The starting design is an antibody Fv, a heavy and a light variable domain, modelled against loops of a bacterial Cupin type-2 domain-containing protein.

Target: MRGDREEAQAFEWGGIKWLMGKALDGGAAQTFGVVFIATGCKNPRHYHPNCEELLYVLSGTCEHSLGEETFQLGPGDLIRVPQGALHNAVNTGWEPLRAVISFSSGDRQTVFVE

Starting design: VH: QVQLQESGPGLVKPSETLSLTCTVSGFSISSDLWHWVRQAPGKGLEWLGVIFHNGTTFYNTPFTSRLTISVDTSKNQFSLKLSSVTAADTAVYYCAREDFEEGSHWGQGTLVTVSS VL: EIVLTQSPDFQSVTPKEKVTITCRASQSVDVILHWYQQKPDQSPKLLIKHATKKVSGIPSRFSGSGSGTDFTLTINSLEAEDAATYYCQQNSRMKYTFGQGTKLEIK

Predicted starting complex, target first:
């Protein structure tokens, strides 16, 4: 899969470019993509009932919530989001946040609380 | 309009397996979460377990050794088997849909009595 | 296991009164707490999800509040049709539990 040729799913806060998942390949056991969060933006708080998530920062910085805790992440940092754990990321930096996101199911589900 | 209906024997003998089926209409079991919940007479709600359309299950801890939940997407049904039942398993059994976006949908419930 | 403890277990109430039901979690569930109403001989009905969000079609007299470990369901002007048993329920980290229930009866 060539990342530079895939369209990003757009949101008011940024976007996600999906590189693998069941929507792209019905046999996929994982979901994989790159998320970006625009400067001064955040994604809504949510959880994934059917999978865990790994988020690995490529560039930029964020404040990443996990339940009631928060973590400062920058390039090279990784956070694991356990299945069913409430989370989001806030870009408090001066440049777009870009991160790899990986999910332990090809059929990633999302529940928003906001 | 989504509807869920429980079916199965209303009387089960002690030590045997309680077996129920939930038939779903108006919505495909291709997504969402599908629950079994029970309520003993005069008592509160007790969650038993949940199944995803792909067969992944989570069970309430006390039931992990006795409970099996399964899904048959071709029949748009999901099922409950509870082995080695006793009188303590007498209850109204509900099936329910947990929608990722909106509320929940419950069946009307079916009473299962465990008696000799 | 997260235990949900409701208070009171039972309350006899007069129509038009304000009713408050509490739910305490043994550990934080953040906002992943919901309220159900169950009328006699009926299936449970979801009223409030994620602590504060009314489900579509729920009367304005119902409201929810709280986060973490302490949650409240409020009925601002009780109507006779609100006689029911109320349950809180949480599913943090995919562990589902119900509170023991609060029964409201009309005086």
């Amino acid at each position: 899969m060539r990342g530079d040729r895939e369209e990003a799913q757009a949101f008011e806060w940024g976007g996600i470019k999906w590189l693998m998942g069941k929507a792209l390949d019905g046999g996929a056991a994982q979901t994989f993509g790159v998320v970006f969060i625009a400067t001064g933006c955040k994604n809504p708080r949510h959880y994934h009932p059917n999978c865990e998530e790994l988020l690995y920062v490529l560039s930029g910085t964020c404040e990443h919530s996990l339940g009631e805790e928060t973590f400062q992440l920058g390039p090279g940092d990784l956070i694991r989001v356990p299945q069913g754990a409430l989370h989001n990321a806030v870009n408090t930096g001066w440049e777009p946040l870009r991160a790899v996101i990986s999910f332990s199911s090809g059929d990633r589900q999302t529940v928003f609380v906001e | 309009q989504v509807q869920l209906q429980e079916s199965g024997p209303g009387l089960v003998k002690p030590s045997e397996t309680l077996s129920l089926t939930c038939t779903v209409s108006g919505f495909s079991i291709s997504s969402d979460l599908w629950h079994w919940v029970r309520q003993a007479p005069g008592k509160g709600l007790e969650w038993l377990g949940v199944i995803f359309h792909n067969g992944t299950t989570f069970y309430n801890t006390p039931f992990t050794s006795r409970l099996t939940i399964s899904v048959d997407t071709s029949k748009n049904q999901f099922s409950l088997k509870l082995s080695s039942v006793t009188a303590a398993d007498t209850a109204v059994y509900y099936c329910a849909r947990e929608d990722f976006e909106e509320g929940s949908h419950w069946g009307q419930g079916t009473l299962v009595t465990v008696s000799s | 296991e997260i235990v949900l403890t409701q208070s009171p277990d039972f309350q006899s109430v007069t129509p038009k009164e304000k009713v408050t039901i509490t739910c305490r979690a043994s550990q934080s569930v953040d906002v992943i707490l919901h309220w159900y109403q169950q009328k006699p001989d009926q299936s449970p009905k979801l009223l409030i999800k994620h602590a504060t969000k009314k489900v579509s079609g729920i009367p304005s007299r119902f409201s929810g509040s709280g986060s973490g470990t302490d949650f409240t369901l409020t009925i601002n002007s009780l109507e006779a049709e609100d006689a029911a048993t109320y349950y809180c329920q949480q599913n943090s980290r995919m562990k589902y539990t119900f509170g023991q229930g609060t029964k409201l009866e009309i005086k």

Binder residues are labelled heavy or light, and numbering runs sequentially along each chain, not by an antibody scheme. Light Ile32 and Asn91 meet target Tyr47, light Asp30 forms a salt bridge with target Arg45, and light Met94 and heavy Phe52 lie against target Pro49. Nothing here is measured in a lab: every structure and outcome is computed.

## Variant 1

Briefly, what does light Ile32Met do to binding?

Result: It impairs predicted binding. In CDR-L1, isoleucine rests against target Tyr47; with methionine, the binder cannot be placed reliably. A branched side chain may fit this ring better than a long, flexible one.

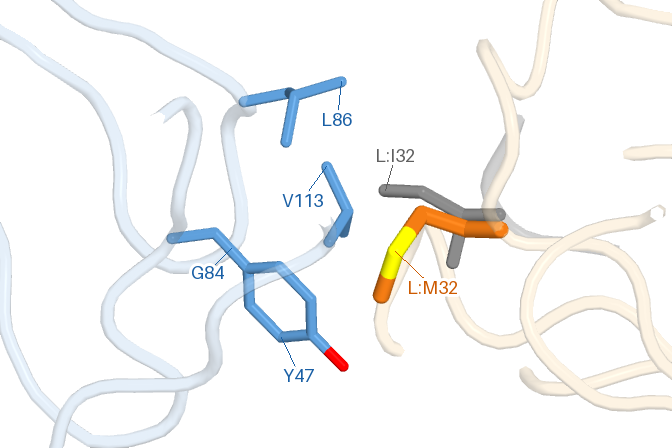
Light Ile32Met overlaid on the earlier pose, with the old side chain gray, the new one orange, and target Tyr47, Gly84, Leu86 and Val113 blue. Here and below, any dashes link polar atoms that lie close in one sampled model; the text follows the consensus of the predictions, so the two can differ.

## Variant 2

How does light Arg93Gly fare against the current lead, still the starting design?

Result: It is predicted to fare worse. This CDR-L3 arginine touches target Ala85 and makes a backbone-to-backbone hydrogen bond with target Gly84. The variant's pose is uncertain. Glycine could make the same bond, so lost packing or a looser loop may be responsible.

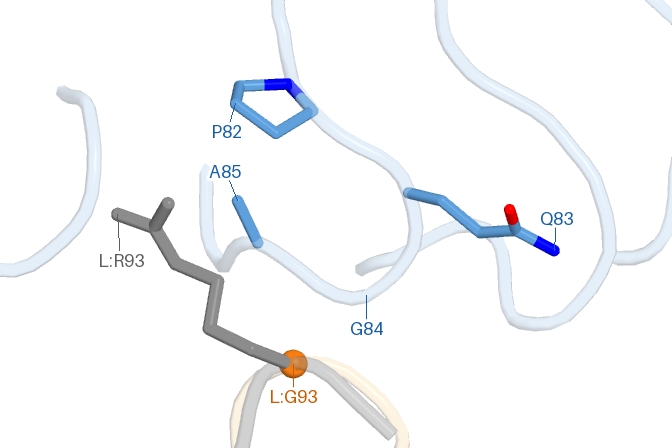
Light Arg93Gly beside target Gln83, Gly84 and Ala85.

## Variant 3

Is heavy His53Ser + light Met94Gly worse at binding than the current lead?

Result: Yes, it is predicted to be worse. Beforehand, heavy His53 in CDR-H2 hydrogen-bonds to target Asp107, and light Met94 in CDR-L3 covers target Pro49 and Gln83. Both side chains shrink and no dependable pose emerges, so this pair alone cannot assign the blame.

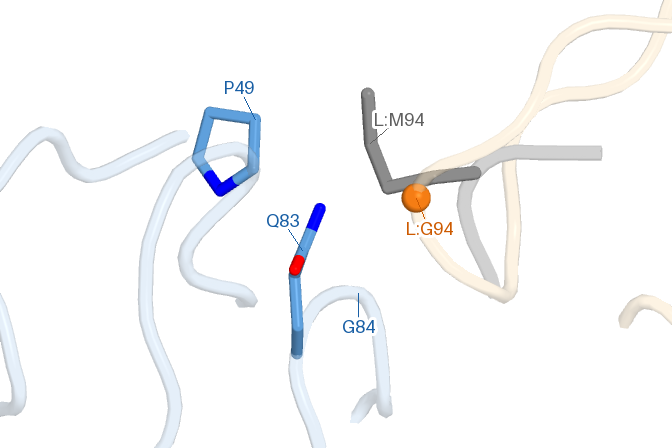
Light Met94Gly near target Pro49, Gln83 and Gly84.

## Variant 4

Does heavy Phe58Asn give the target a stronger partner than the current lead?

Result: Yes, a stronger predicted partner, which becomes the current lead. The CDR-H2 phenylalanine leans on target Gln83, whereas asparagine makes no lasting contact. The contacts do not explain the gain, though a small polar residue may sit more easily beside the glutamine.

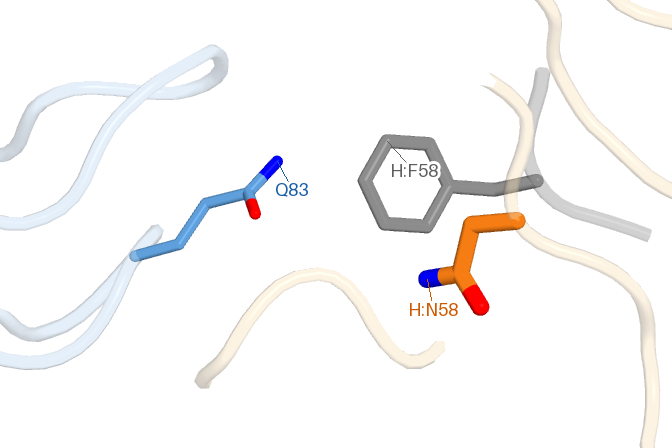
Heavy Phe58Asn beside target Gln83.

## Variant 5

How does light Ser28His + light Asp30Phe + light Met94Trp affect this binder?

Result: It is expected to underperform the current lead by a wide margin. In CDR-L1, the mutations replace the serine that hydrogen-bonds to target Glu68 and the aspartate that pairs with target Arg45. Tryptophan adds bulk where light Met94 meets target Pro49, Gln83 and Gly84. The variant has no reliable placement; lost polar pairing and crowding are both plausible causes.

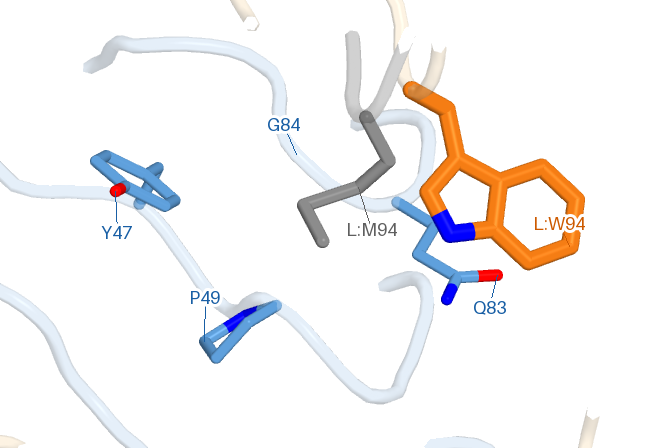
Light Met94Trp overlaid on the earlier pose, with target Tyr47, Pro49, Gln83 and Gly84.

## Variant 6

With heavy Phe52His + heavy His53Tyr, is binding increased, decreased or unchanged?

Result: Predicted binding is decreased. In CDR-H2, heavy His52 keeps the phenylalanine's contact with target Asn50, but heavy Tyr53 loses the hydrogen bond to target Asp107. Light Ile32 gains contact with target Leu86. The new rings may fit this polar patch poorly, but neither is tested alone.

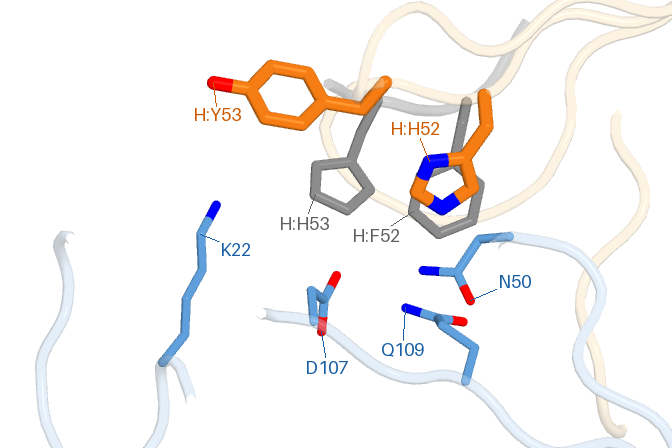
Heavy Phe52His + heavy His53Tyr near target Asn50, Asp107 and Gln109.

## Variant 7

In short, what does heavy Phe100Pro do to binding?

Result: It has essentially no predicted effect, and the current lead stays. The CDR-H3 phenylalanine touches target Pro49, Gln109 and Val111, while proline reaches only Val111. The ring's extra contacts seem to add little.

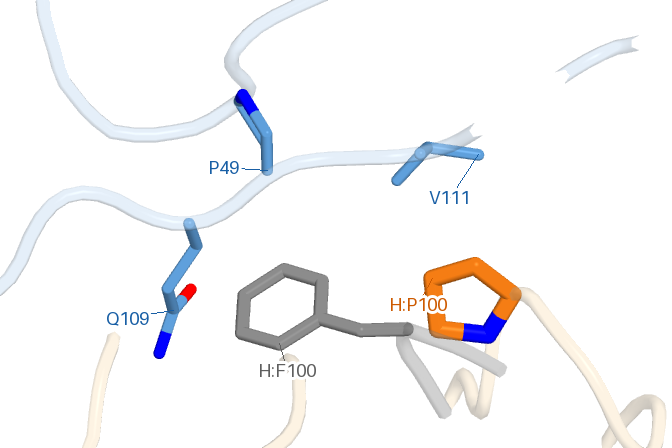
Heavy Phe100Pro with target Pro49, Gln109 and Val111.

## Variant 8

How does heavy Phe52Gln fare compared with the current lead?

Result: It fares about equally in the prediction and is not kept. Glutamine still lies against target Asn50, suggesting that no ring is required. Elsewhere, light His50 gains a hydrogen bond to target Tyr47, heavy His53 loses its bond to target Asp107, and light Asp30 no longer sits near the like-charged target Glu68.

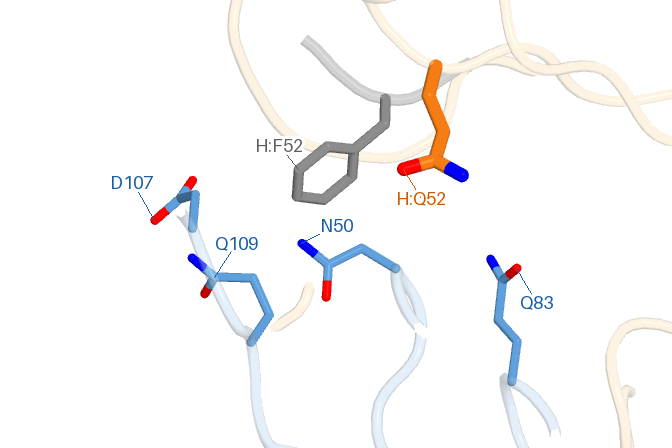
Heavy Phe52Gln with target Asn50, Gln83, Asp107 and Gln109.

## Variant 9

Is heavy His53Ser + heavy Phe100Pro worse at binding than the current lead?

Result: No, their predicted binding is comparable, and the current lead stays. Serine gives up the bond to target Asp107, proline again touches only target Val111, and light Met94 picks up target Tyr47. That hydrogen bond appears dispensable, which points to light Met94Gly as the problem in variant 3.

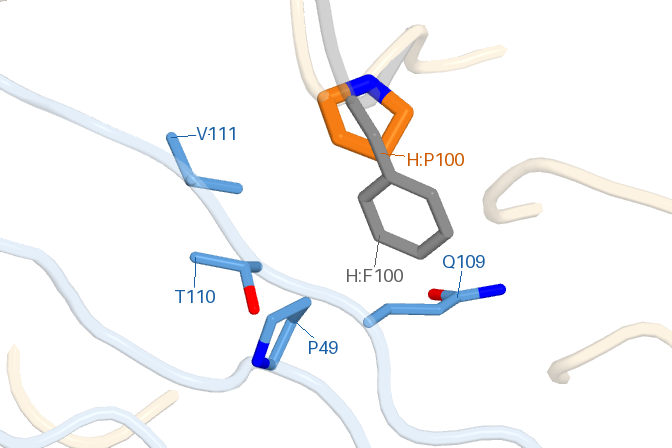
Heavy Phe100Pro near target Pro49, Gln109, Thr110 and Val111.

## Variant 10

Does heavy Leu33Trp + light Arg93Leu make a stronger partner than the current lead?

Result: Yes, it is modelled as stronger, and both mutations carry forward. In CDR-H1, leucine only grazes target Pro49; tryptophan covers target Pro49 and Asn50 and hydrogen-bonds to Gln109. Light Leu93 preserves the arginine's contacts. Heavy Phe100 trades target Gln109 for Tyr47, heavy His53 loses its bond to target Asp107, and light Met94 leaves target Gln83. The large indole plausibly fills unused space, though its contribution is not isolated.

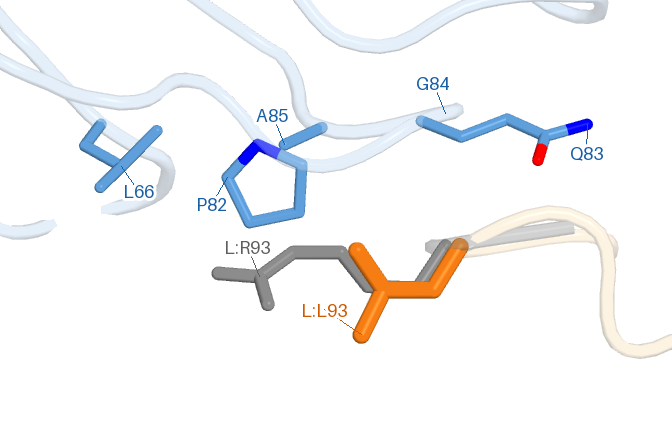
Light Arg93Leu beside target Gln83, Gly84 and Ala85.

## Variant 11

How does heavy Asp32Gly + heavy Phe52Tyr + heavy Phe100Pro affect this binder?

Result: It is expected to fall far short of the current lead. Heavy position 32 makes no stable contact either way. Tyrosine exchanges packing on target Asn50 and Gln109 for a hydrogen bond to the target Pro49 backbone, proline retains only target Val111, and heavy Trp33 loses target Asn50. Glycine or tyrosine may unsettle that tryptophan, but the cause is unresolved.

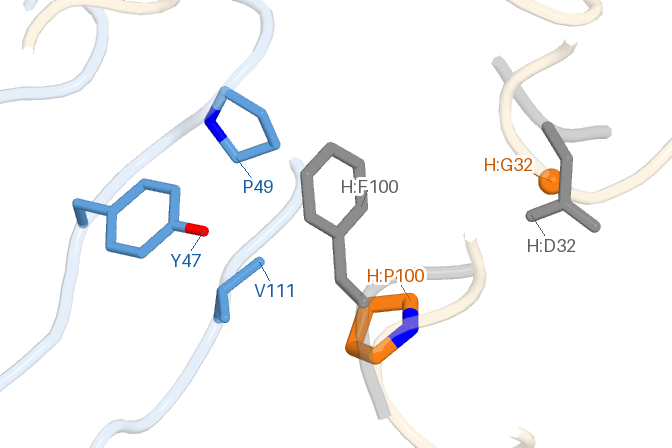
Heavy Phe100Pro + heavy Asp32Gly with target Tyr47, Pro49 and Val111.

## Variant 12

With light Met94Gly alone, is binding increased, decreased or unchanged?

Result: Computed binding is sharply decreased. Methionine rests on target Pro49 in the current lead, and with glycine no convincing pose is found. This position probably needs a nonpolar side chain to cover the proline ring or steady the loop.

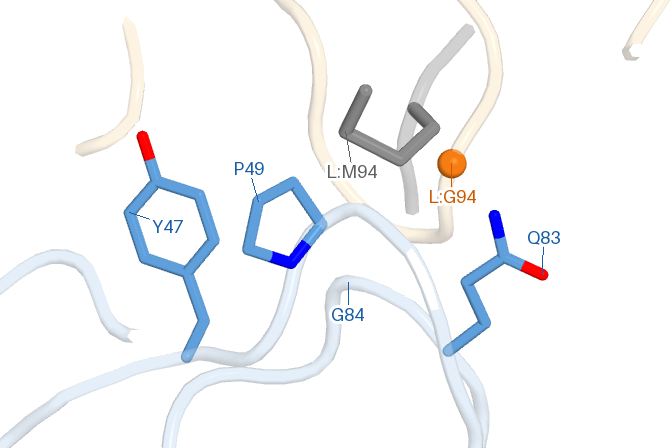
Light Met94Gly with target Tyr47, Pro49, Gln83 and Gly84.

## Variant 13

Briefly, what does heavy Asn54Asp + light Ile32Leu do to binding?

Result: No real effect is predicted, so the pair is not adopted. Heavy position 54, in CDR-H2, has no consistent target contact before or after. Light Leu32 meets target Tyr47 as isoleucine does, which fits a preference for branched side chains.

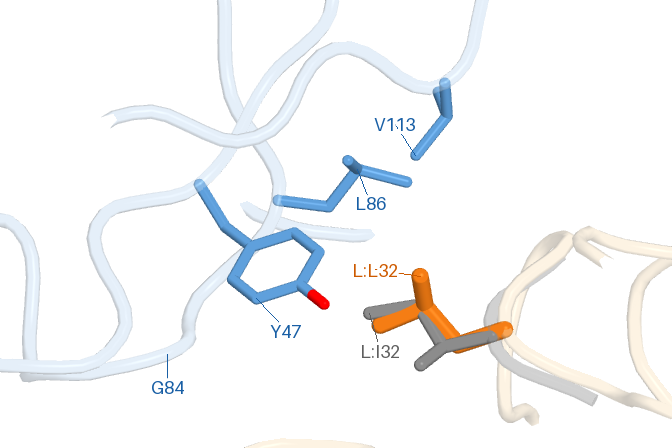
Light Ile32Leu near target Tyr47, Gly84, Leu86 and Val113.

## Variant 14

How does heavy His53Ser + light Ile32Leu + light Ser92Tyr fare against the current lead?

Result: It is predicted to fare better, and all three mutations carry forward. Light Leu32 reaches target Leu86 as well as Tyr47. In CDR-L3, light Tyr92 brushes target Gly67, where serine had no regular contact. Heavy position 53 still only skims target Asp107.

Heavy Ser31 gains a backbone hydrogen bond to target Gln109, which heavy Phe52 no longer touches. Heavy Trp33 gives up its hydrogen bond and its contact with target Asn50, and now lies against target Gln109 and Val111. The gain may reflect this overall resettling; no single mutation can be credited.

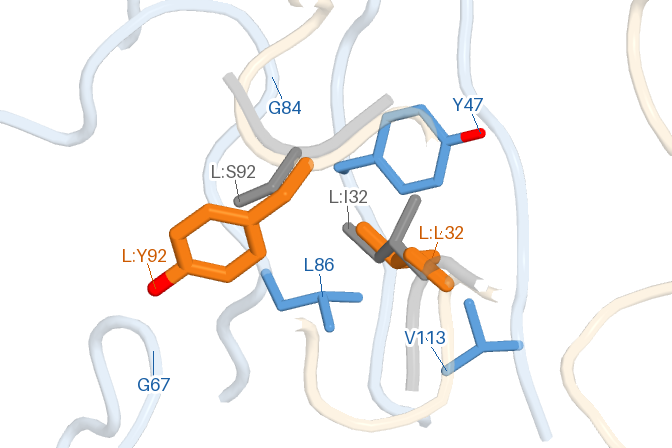
Light Ile32Leu + light Ser92Tyr with target Tyr47, Gly67 and Leu86.

## Variant 15

Is light Met94Ile worse at binding than the current lead?

Result: No, they are predicted to be comparable, and methionine stays. Isoleucine keeps target Tyr47 and Pro49 and adds Gln83 and Gly84, while heavy Ser31 loses its bond to target Gln109. Either medium-sized hydrophobic residue appears to serve.

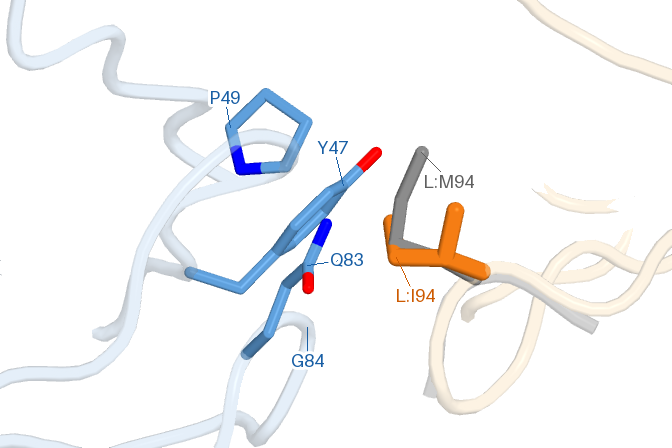
Light Met94Ile with target Tyr47, Pro49, Gln83 and Gly84.

## The final design

Variant 14 is the overall best, predicted to be far better than the start, with moderate confidence in its modelled interface. It carries heavy Leu33Trp + His53Ser + Phe58Asn and light Ile32Leu + Ser92Tyr + Arg93Leu.

Final design: VH: QVQLQESGPGLVKPSETLSLTCTVSGFSISSDWWHWVRQAPGKGLEWLGVIFSNGTTNYNTPFTSRLTISVDTSKNQFSLKLSSVTAADTAVYYCAREDFEEGSHWGQGTLVTVSS VL: EIVLTQSPDFQSVTPKEKVTITCRASQSVDVLLHWYQQKPDQSPKLLIKHATKKVSGIPSRFSGSGSGTDFTLTINSLEAEDAATYYCQQNYLMKYTFGQGTKLEIK

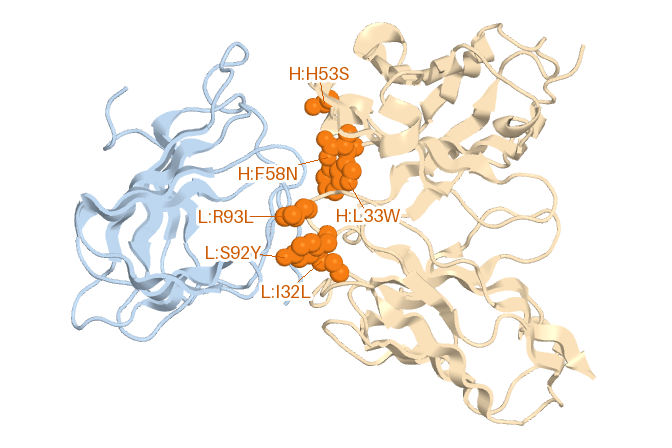
The final complex, with the target pale blue, the binder pale orange and side chains that differ from the start as orange spheres.

## What this target wants

The predictions favor hydrophobic cover over target Tyr47 and Pro49: leucine or isoleucine at light 32, methionine or isoleucine at light 94, and probably tryptophan at heavy 33. Polar contacts surround this patch, with light Ser28, Asp30 and Asn91 meeting target Glu68, Arg45 and Tyr47 respectively, though none is tested alone. Heavy Glu101 and light Val31, His50 and Lys53 hold target Val111 to Val113.

Asparagine is favored over phenylalanine at heavy 58. Glutamine at heavy 52 and proline at heavy 100 are tolerated, at least before heavy Trp33 is introduced. The predictions argue against glycine at light 93 or 94 and methionine at light 32. Bulky aromatics at light 30 and 94, and histidine or tyrosine at heavy 52, also deserve caution, although they appear only in combinations.